Researcher: The surface this nanobody covers combines strands with one face of a helix, on a sugar metabolism cluster protein from Halobacteria, or possibly one domain of it.

The target sequence is: MGSTVIYEDEDTFDDGSRYEMIATGVPKSDDYPEGVKYRFQYMAEDGRTLLRFDNFPDHPNVDRHHYHTPDGVYDDIEYTGLKAHIQEFHTEMDDRRKR

The starting binder is: QVQLVESGGGLVQAGGSLRLSCAASGRIPQGKAFGWYRQAPGKQRELVAAITSRGRTEYGDFVKGRFTISRGNAKNTVYLQMNSLSVEDTAVYYCAALFVLLNDGEYVIDDDDNYWGQGTQVTVSS

Folding the sequences together gives this model.
């Protein structure tokens, strides 16, 4: 049994920057112990990543739940559930847009 | 703190129409899904209509095609067009920002911890 999308959202702002958010229900595993795979990304108009939350397993030196900025990859973030994580991404994105 | 404000309620004769509006004071930090709920005296709050971030709509069974939820041209604005009103539609109508998930191709509405308006009274006279 494969994965199925459980959440998606997107928008484009007046300055051409945009976000794309997707979460997928997946079988629970060592890679996805919560049974969720997600990628929430906020991008500049030219496609450069400004903020991304994801739990992809291809960063062995950071925790499963981590985030990306133009300056690097960080894991001082906590996953407490999908709804809360979605709200946190929107909040952090909005804060960065005010900078 | 973002606030939702409803308008357009009032007194209307049975068979008449009303258009309710809901506007958010700013961007909702959980996306663009919205819904309308209603609560009549002595009854539980019930879903009237919902619209997802992608514009798909869901309606309560009692609506029977009489109401239409839509998104306004202005961001974070939603409407409820109510036609063929009857006395049973008398209630306080609430706007809410919703969290909507997919489960096996069906939308699941999570209305816990959502943003809610203060409500607008709709009274249908016979």
């Amino acid at each position: 049994m494969g994965s199925t999308v459980i959440y998606e959202d997107e928008d484009t702002f007046d300055d051409g920057s945009r976000y794309e958010m997707i979460a997928t229900g997946v079988p629970k595993s060592d890679d996805y112990p919560e049974g969720v795979k997600y990628r929430f990304q906020y991008m500049a108009e030219d496609g450069r990543t400004l903020l991304r939350f994801d739990n992809f397993p291809d960063h062995p030196n950071v925790d499963r739940h981590h985030y990306h900025t133009p300056d690097g990859v960080y894991d001082d973030i906590e996953y407490t559930g999908l709804k809360a994580h979605i709200q946190e991404f929107h909040t952090e994105m909005d804060d960065r847009r005010k900078r | 703190q973002v606030q939702l404000v409803e308008s357009g309620g009032g007194l209307v004769q049975a068979g008449g129409s009303l258009r309710l509006s809901c506007a958010a004071s700013g961007r909702i930090p959980q996306g663009k899904a919205f819904g309308w709920y209603r609560q009549a005296p002595g009854k539980q709050r019930e879903l009237v209509a919902a619209i997802t971030s992608r514009g798909r709509t869901e309606y309560g069974d009692f609506v029977k095609g009489r109401f239409t939820i839509s998104r306004g041209n202005a961001k974070n604005t939603v409407y409820l067009q109510m036609n063929s009103l009857s006395v049973e539609d008398t209630a306080v109508y609430y706007c809410a920002a919703l969290f909507v998930l997919l489960n096996d191709g069906e939308y699941v509405i999570d209305d816990d911890d959502n943003y809610w308006g203060q409500g607008t009274q709709v009274t249908v006279s016979s």

Modeller: The structures and binding effects are all computed, not measured, and may be mistaken. Each mutation is made in the working design, meaning the best one so far.

Researcher: What does N114W do in CDR3?

Modeller: Predicted binding is greatly reduced. Binder Asn114 has no steady contact with the target, yet with tryptophan the complex cannot be modelled reliably. The bulky ring may disturb the loop, though the contacts don't say.

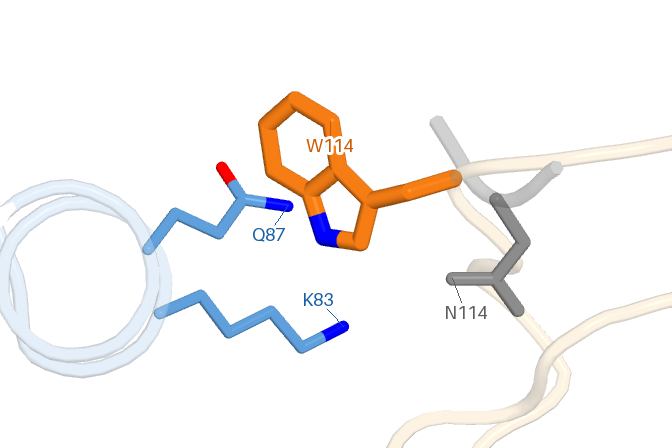
N114W near target Lys83 and Gln87, with the old side chain gray, the new one orange and target residues blue. Throughout, dashed lines are the polar contacts of just the one model drawn; only those that persist from model to model count as bonds in the text.

Researcher: And S53N, in CDR2?

Modeller: It is predicted to improve binding. Serine has no lasting partner, whereas asparagine hydrogen-bonds to target Tyr7 and the Glu8 backbone and rests against Asp9. Its longer amide probably reaches a strand that serine cannot. Binder Gln30 also gains a backbone hydrogen bond to target Tyr7, while binder Lys32 gains a salt bridge with target Asp9 and a hydrogen bond to the Glu10 backbone. This becomes the working design.

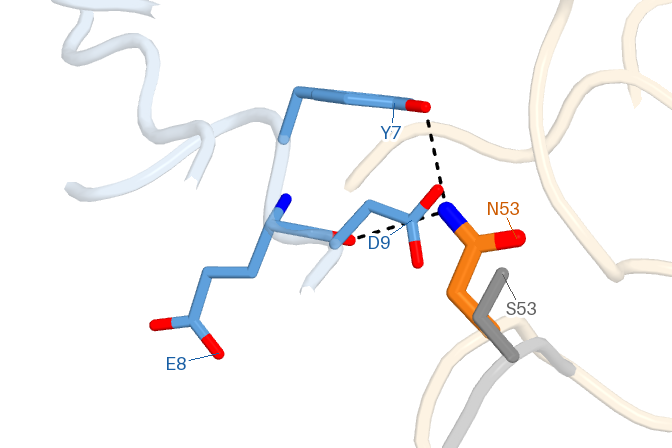
S53N beside target Tyr7, Glu8 and Asp9.

Researcher: How does F34M in CDR1 fare?

Modeller: It is predicted to be very damaging. Binder Phe34 makes no persistent target contact, but methionine leaves the binding position uncertain. The ring may support the loops from within the nanobody.

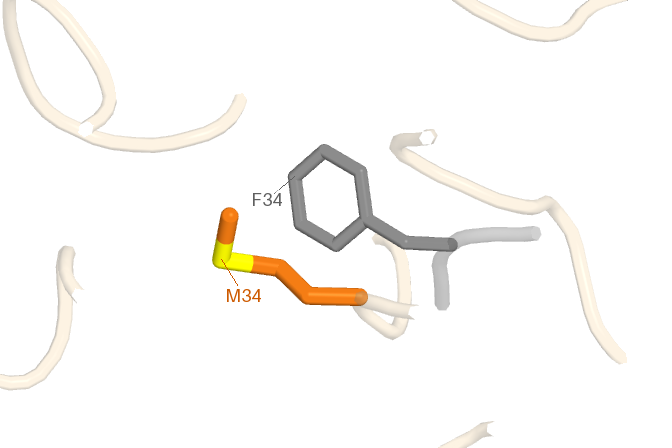
F34M, with no target residue close enough to draw.

Researcher: What about R54V in CDR2?

Modeller: Predicted binding is essentially unchanged, so arginine stays. It forms salt bridges with target Glu8 and Glu10, which valine trades for packing along Glu8, Asp9 and Glu10. Binder Asn53 loses its bond to the target Glu8 backbone, and framework Lys75 its packing against target Asp11. Gains and losses may cancel.

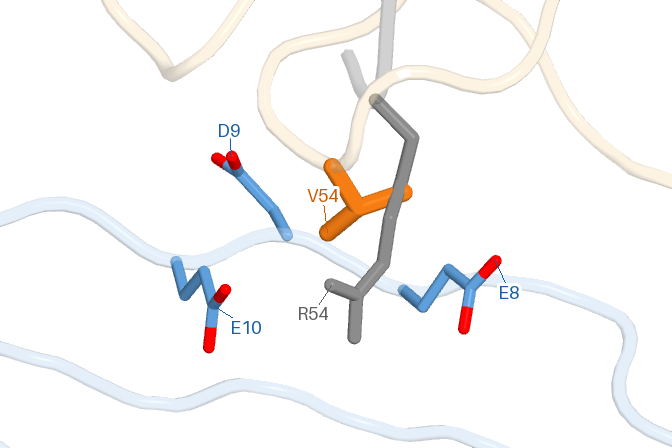
R54V beside target Glu8, Asp9 and Glu10.

Researcher: What happens with K32R in CDR1?

Modeller: It is predicted to impair binding. Binder Lys32 pairs with target Asp9, bonds to the Glu10 backbone and touches Asp11. Arginine keeps the charge but yields no dependable complex, suggesting that shape matters here too.

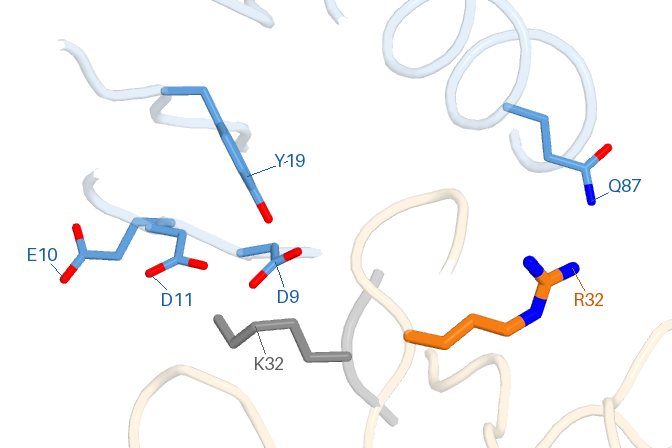
K32R with target Asp9, Glu10, Asp11, Tyr19 and Gln87.

Researcher: And P29Y in the same loop?

Modeller: Predicted binding is sharply reduced. Binder Pro29 only grazes target Ile86, Gln87, His90 and Thr91, and the tyrosine design cannot be placed with confidence. Proline may set the loop's shape, or tyrosine may crowd the helix.

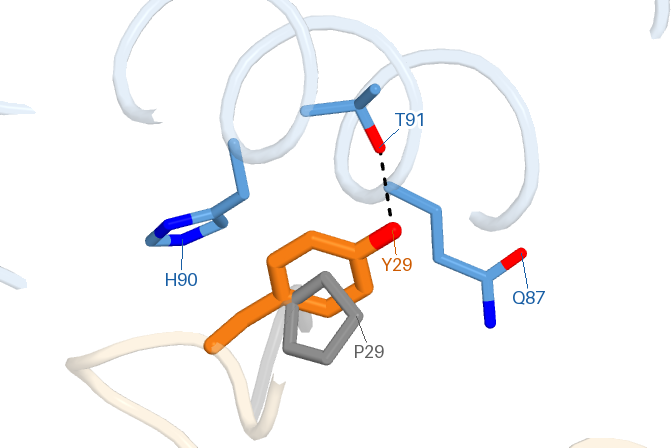
P29Y near target Gln87, His90 and Thr91.

Researcher: What does F99Y do in CDR3?

Modeller: It is predicted to impair binding severely. Binder Phe99 sits against target Tyr7, Lys83 and Ile86, where strand meets helix. With tyrosine, no reliable arrangement emerges. Perhaps the added hydroxyl lacks room or a hydrogen-bond partner in this largely nonpolar spot.

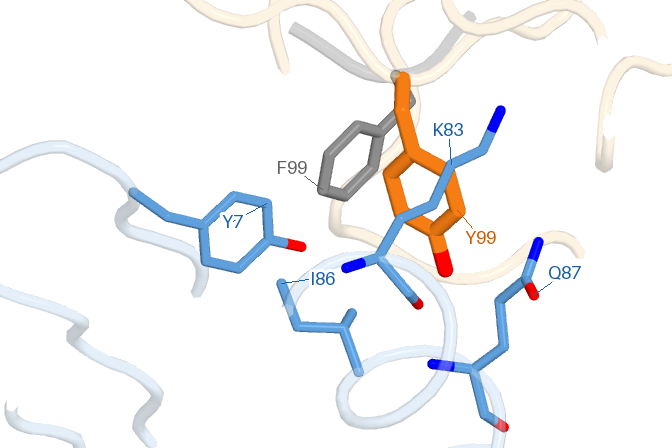
F99Y laid onto the earlier design's pose, with target Tyr7, Lys83, Ile86 and Gln87.

Researcher: Back in CDR2, how about N53Y?

Modeller: That is predicted to be highly damaging. Asparagine bonds to target Tyr7 and the Glu8 backbone, while tyrosine gives no trustworthy binding geometry. A large ring probably cannot reproduce those close polar contacts.

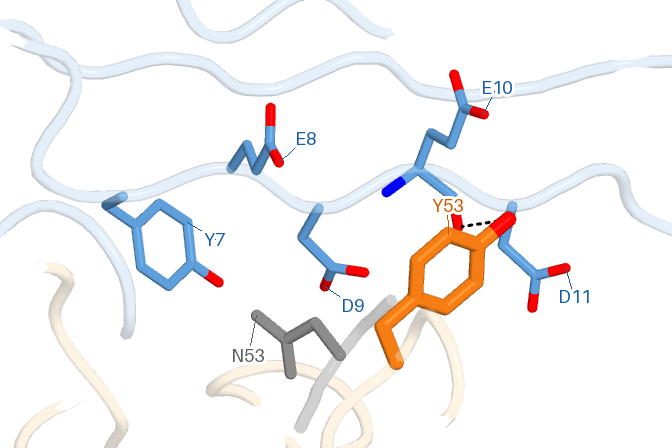
N53Y alongside target Tyr7 through Asp11.

Researcher: And N53R?

Modeller: Predicted binding is again greatly reduced. Arginine might seem suited to an acidic strand, but replacing the hydrogen-bonding amide leaves the complex ill defined. Opposite charge apparently cannot substitute for fit, and binder Asn53 stays.

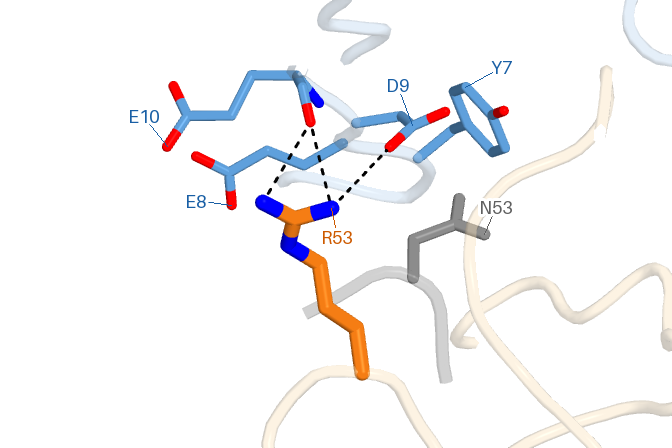
N53R alongside target Tyr7 through Glu10.

Researcher: What comes of Y107F in CDR3?

Modeller: Predicted binding is improved, and the mutation joins S53N in the working design. Neither ring steadily touches the target, so the effect is presumably indirect. Binder Gln30 now lies against target Gln87 and His90, and binder Asn53 hydrogen-bonds to target Asp9. Meanwhile Gln30 loses its bond to target Tyr7, and binder Lys32 its bonds to target Asp9 and Glu10. The contacts don't show why this exchange helps.

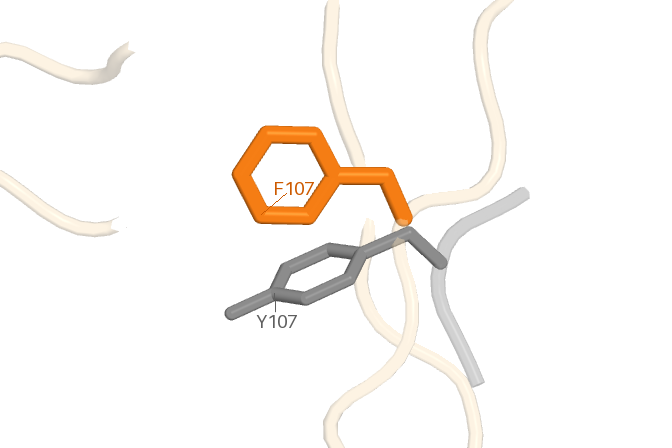
Y107F, with no target residue close enough to draw.

Researcher: What does N53D do to that design?

Modeller: It is predicted to impair binding greatly. Binder Asn53 now hydrogen-bonds to target Asp9 and Tyr19. Aspartate is similar in size, but cannot donate those bonds and puts a negative charge beside Asp9, so repulsion is a likely cause. Binder Lys32 regains its bonds to the strand, while binder Gln30 loses its packing against the helix.

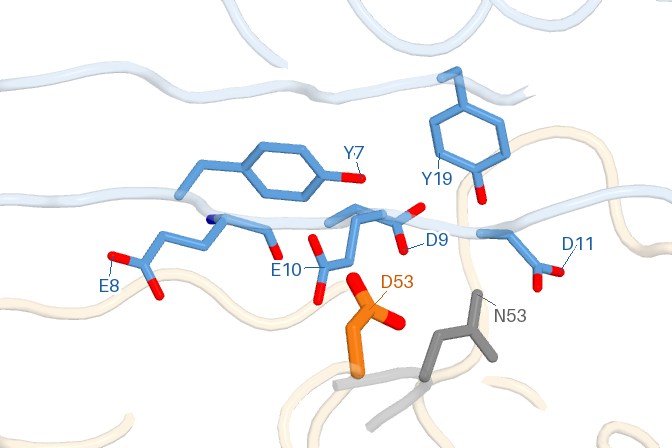
N53D with target Tyr7 through Asp11, and Tyr19.

Researcher: How about L102V in CDR3?

Modeller: Predicted binding is strongly reduced. Binder Leu102 makes a backbone-to-backbone hydrogen bond with target Ile6 and leans on Ile6 and Glu8. Valine keeps both Ile6 contacts but no longer reaches Glu8. Its shorter, beta-branched side chain may cover the strand less well, though that hardly explains so large an effect.

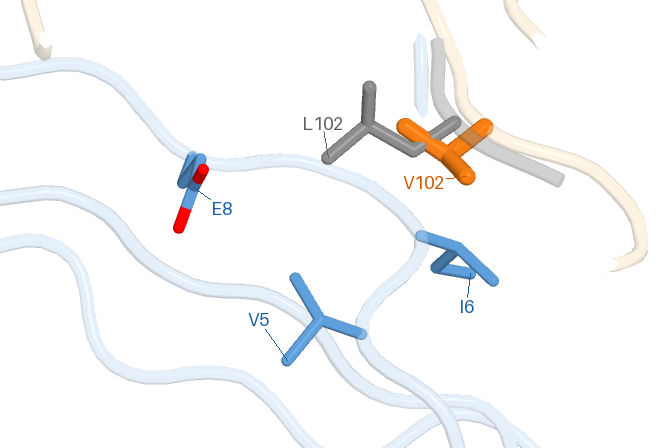
L102V beside target Val5, Ile6 and Glu8.

Researcher: And D113F, further along CDR3?

Modeller: It is predicted to be damaging. Binder Asp113 forms a salt bridge with target Lys83, whereas phenylalanine lies against Lys83 and Gln87. The added packing seems not to repay the lost charge pairing.

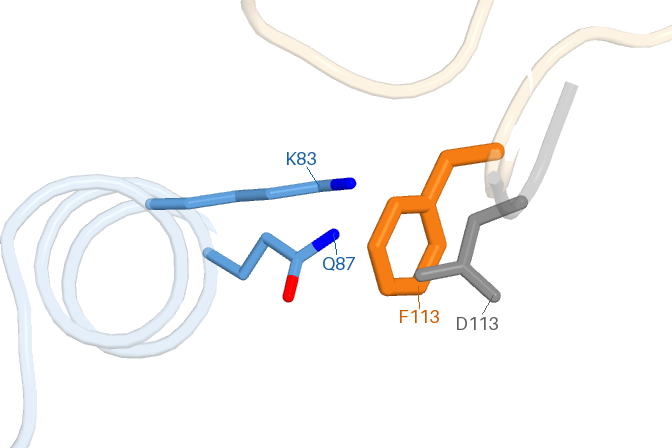
D113F near target Lys83 and Gln87.

Researcher: What about F99W?

Modeller: Predicted binding is reduced. Tryptophan still meets target Lys83 and Ile86, but touches Gln87 instead of Tyr7. Binder Asp113 loses its salt bridge with target Lys83, and binder Gln30 its packing against target Gln87. Together with the tyrosine result, this suggests a space best suited to phenylalanine.

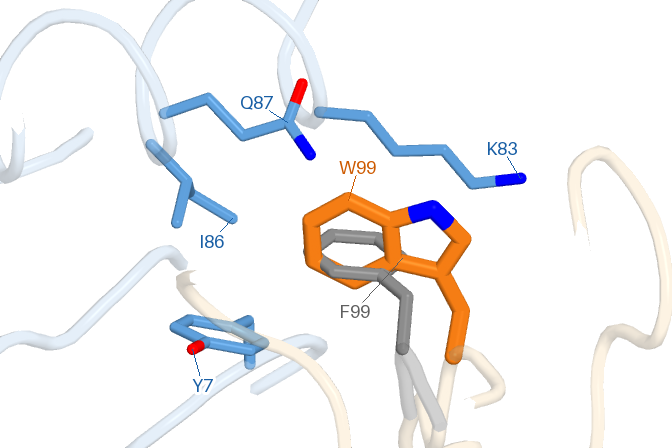
F99W among target Tyr7, Lys83, Ile86 and Gln87.

Researcher: How does Q30Y in CDR1 fare?

Modeller: It is predicted to impair binding. Binder Gln30 hydrogen-bonds to target Gln87 and rests against Gln87 and His90, and tyrosine retains only the Gln87 packing. Contacts shift elsewhere too, with binder Asn53 exchanging target Tyr19 for the Glu10 backbone. The rigid ring may follow the helix surface less well than a flexible amide.

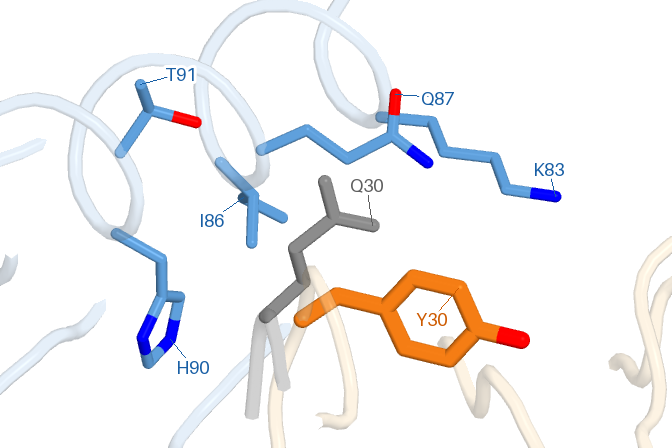
Q30Y with target Lys83, Ile86, Gln87, His90 and Thr91.

Researcher: And Q30S?

Modeller: This too reduces predicted binding. Serine touches only target His90 and is probably too short to bond to Gln87. Both the larger and the smaller replacement lose that hydrogen bond, which points to glutamine's combination of reach and polarity.

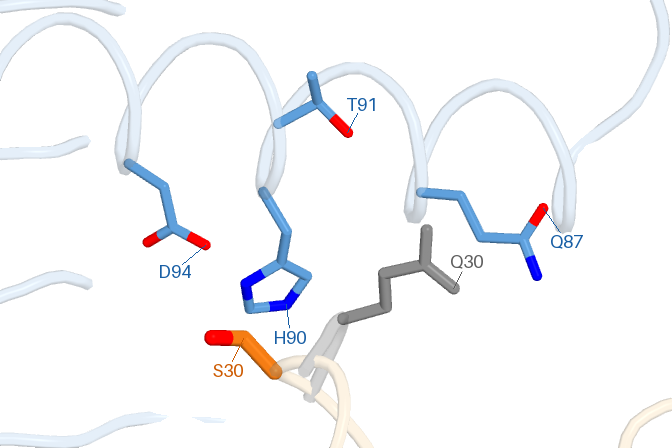
Q30S with target Gln87, His90, Thr91 and Asp94.

Researcher: What does R54V do now that the design includes Y107F?

Modeller: Here it is predicted to be advantageous, and it is kept. Valine gives up the salt bridges with target Glu8 and Glu10 while preserving arginine's packing along Glu8, Asp9 and Glu10. Binder Asn53, Phe99 and Leu102 lose contact with target Tyr19, Tyr7 and Glu8, respectively, so the contacts don't explain the gain. The same mutation is merely tolerated without Y107F, which may alter how CDR2 meets the strand.

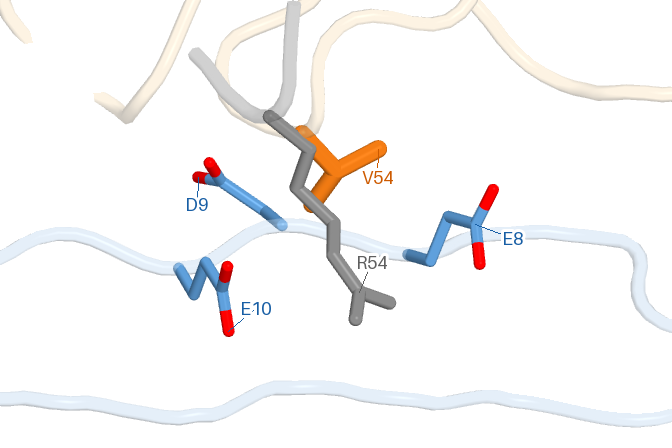
R54V in the Y107F design, beside target Glu8, Asp9 and Glu10.

Researcher: Which design is best overall?

Modeller: The one carrying S53N, R54V and Y107F. Its predicted binding is greatly improved over the start, and its interface is modelled with confidence.

Its sequence is: QVQLVESGGGLVQAGGSLRLSCAASGRIPQGKAFGWYRQAPGKQRELVAAITNVGRTEYGDFVKGRFTISRGNAKNTVYLQMNSLSVEDTAVYYCAALFVLLNDGEFVIDDDDNYWGQGTQVTVSS

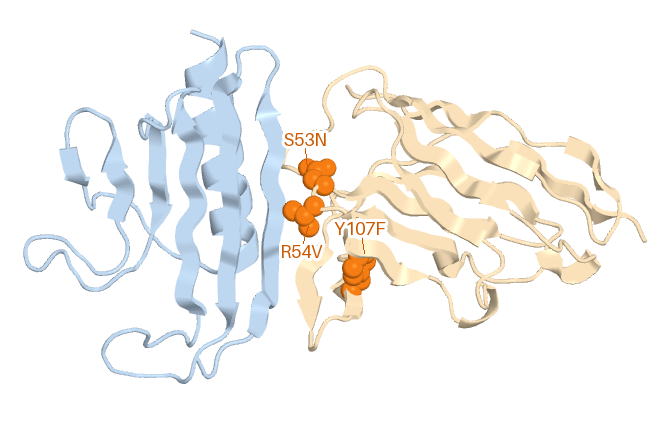
The whole final complex, with the target pale blue, the binder pale orange and side chains that differ from the start as orange spheres.

Researcher: So what does this target want from a binder?

Modeller: Along the acidic strand, the predictions favor fit over simply adding positive charge: binder Asn53 as a compact hydrogen-bond donor to target Asp9, with Val54 packed beside it. Binder Arg56 and Lys75 supply salt bridges to target Glu8 and Asp11. Binder Leu102 covers target Val5 and Ile6 and bonds to the Ile6 backbone.

On the helix, they favor binder Phe99 against target Lys83 and Ile86, binder Gln30 spanning target Gln87 and His90, and the acidic binder residues Asp110 and Asp113 paired with target Lys83. Away from direct contact, they prefer phenylalanine to tyrosine at binder position 107.

They argue against bulk or negative charge at binder position 53, larger rings at 99, shortening leucine to valine at 102, and trading the polar contacts at 30 or 113 for aromatic packing. They also favor keeping binder Pro29, Lys32, Phe34 and Asn114, since a residue with little steady contact can still matter to predicted binding.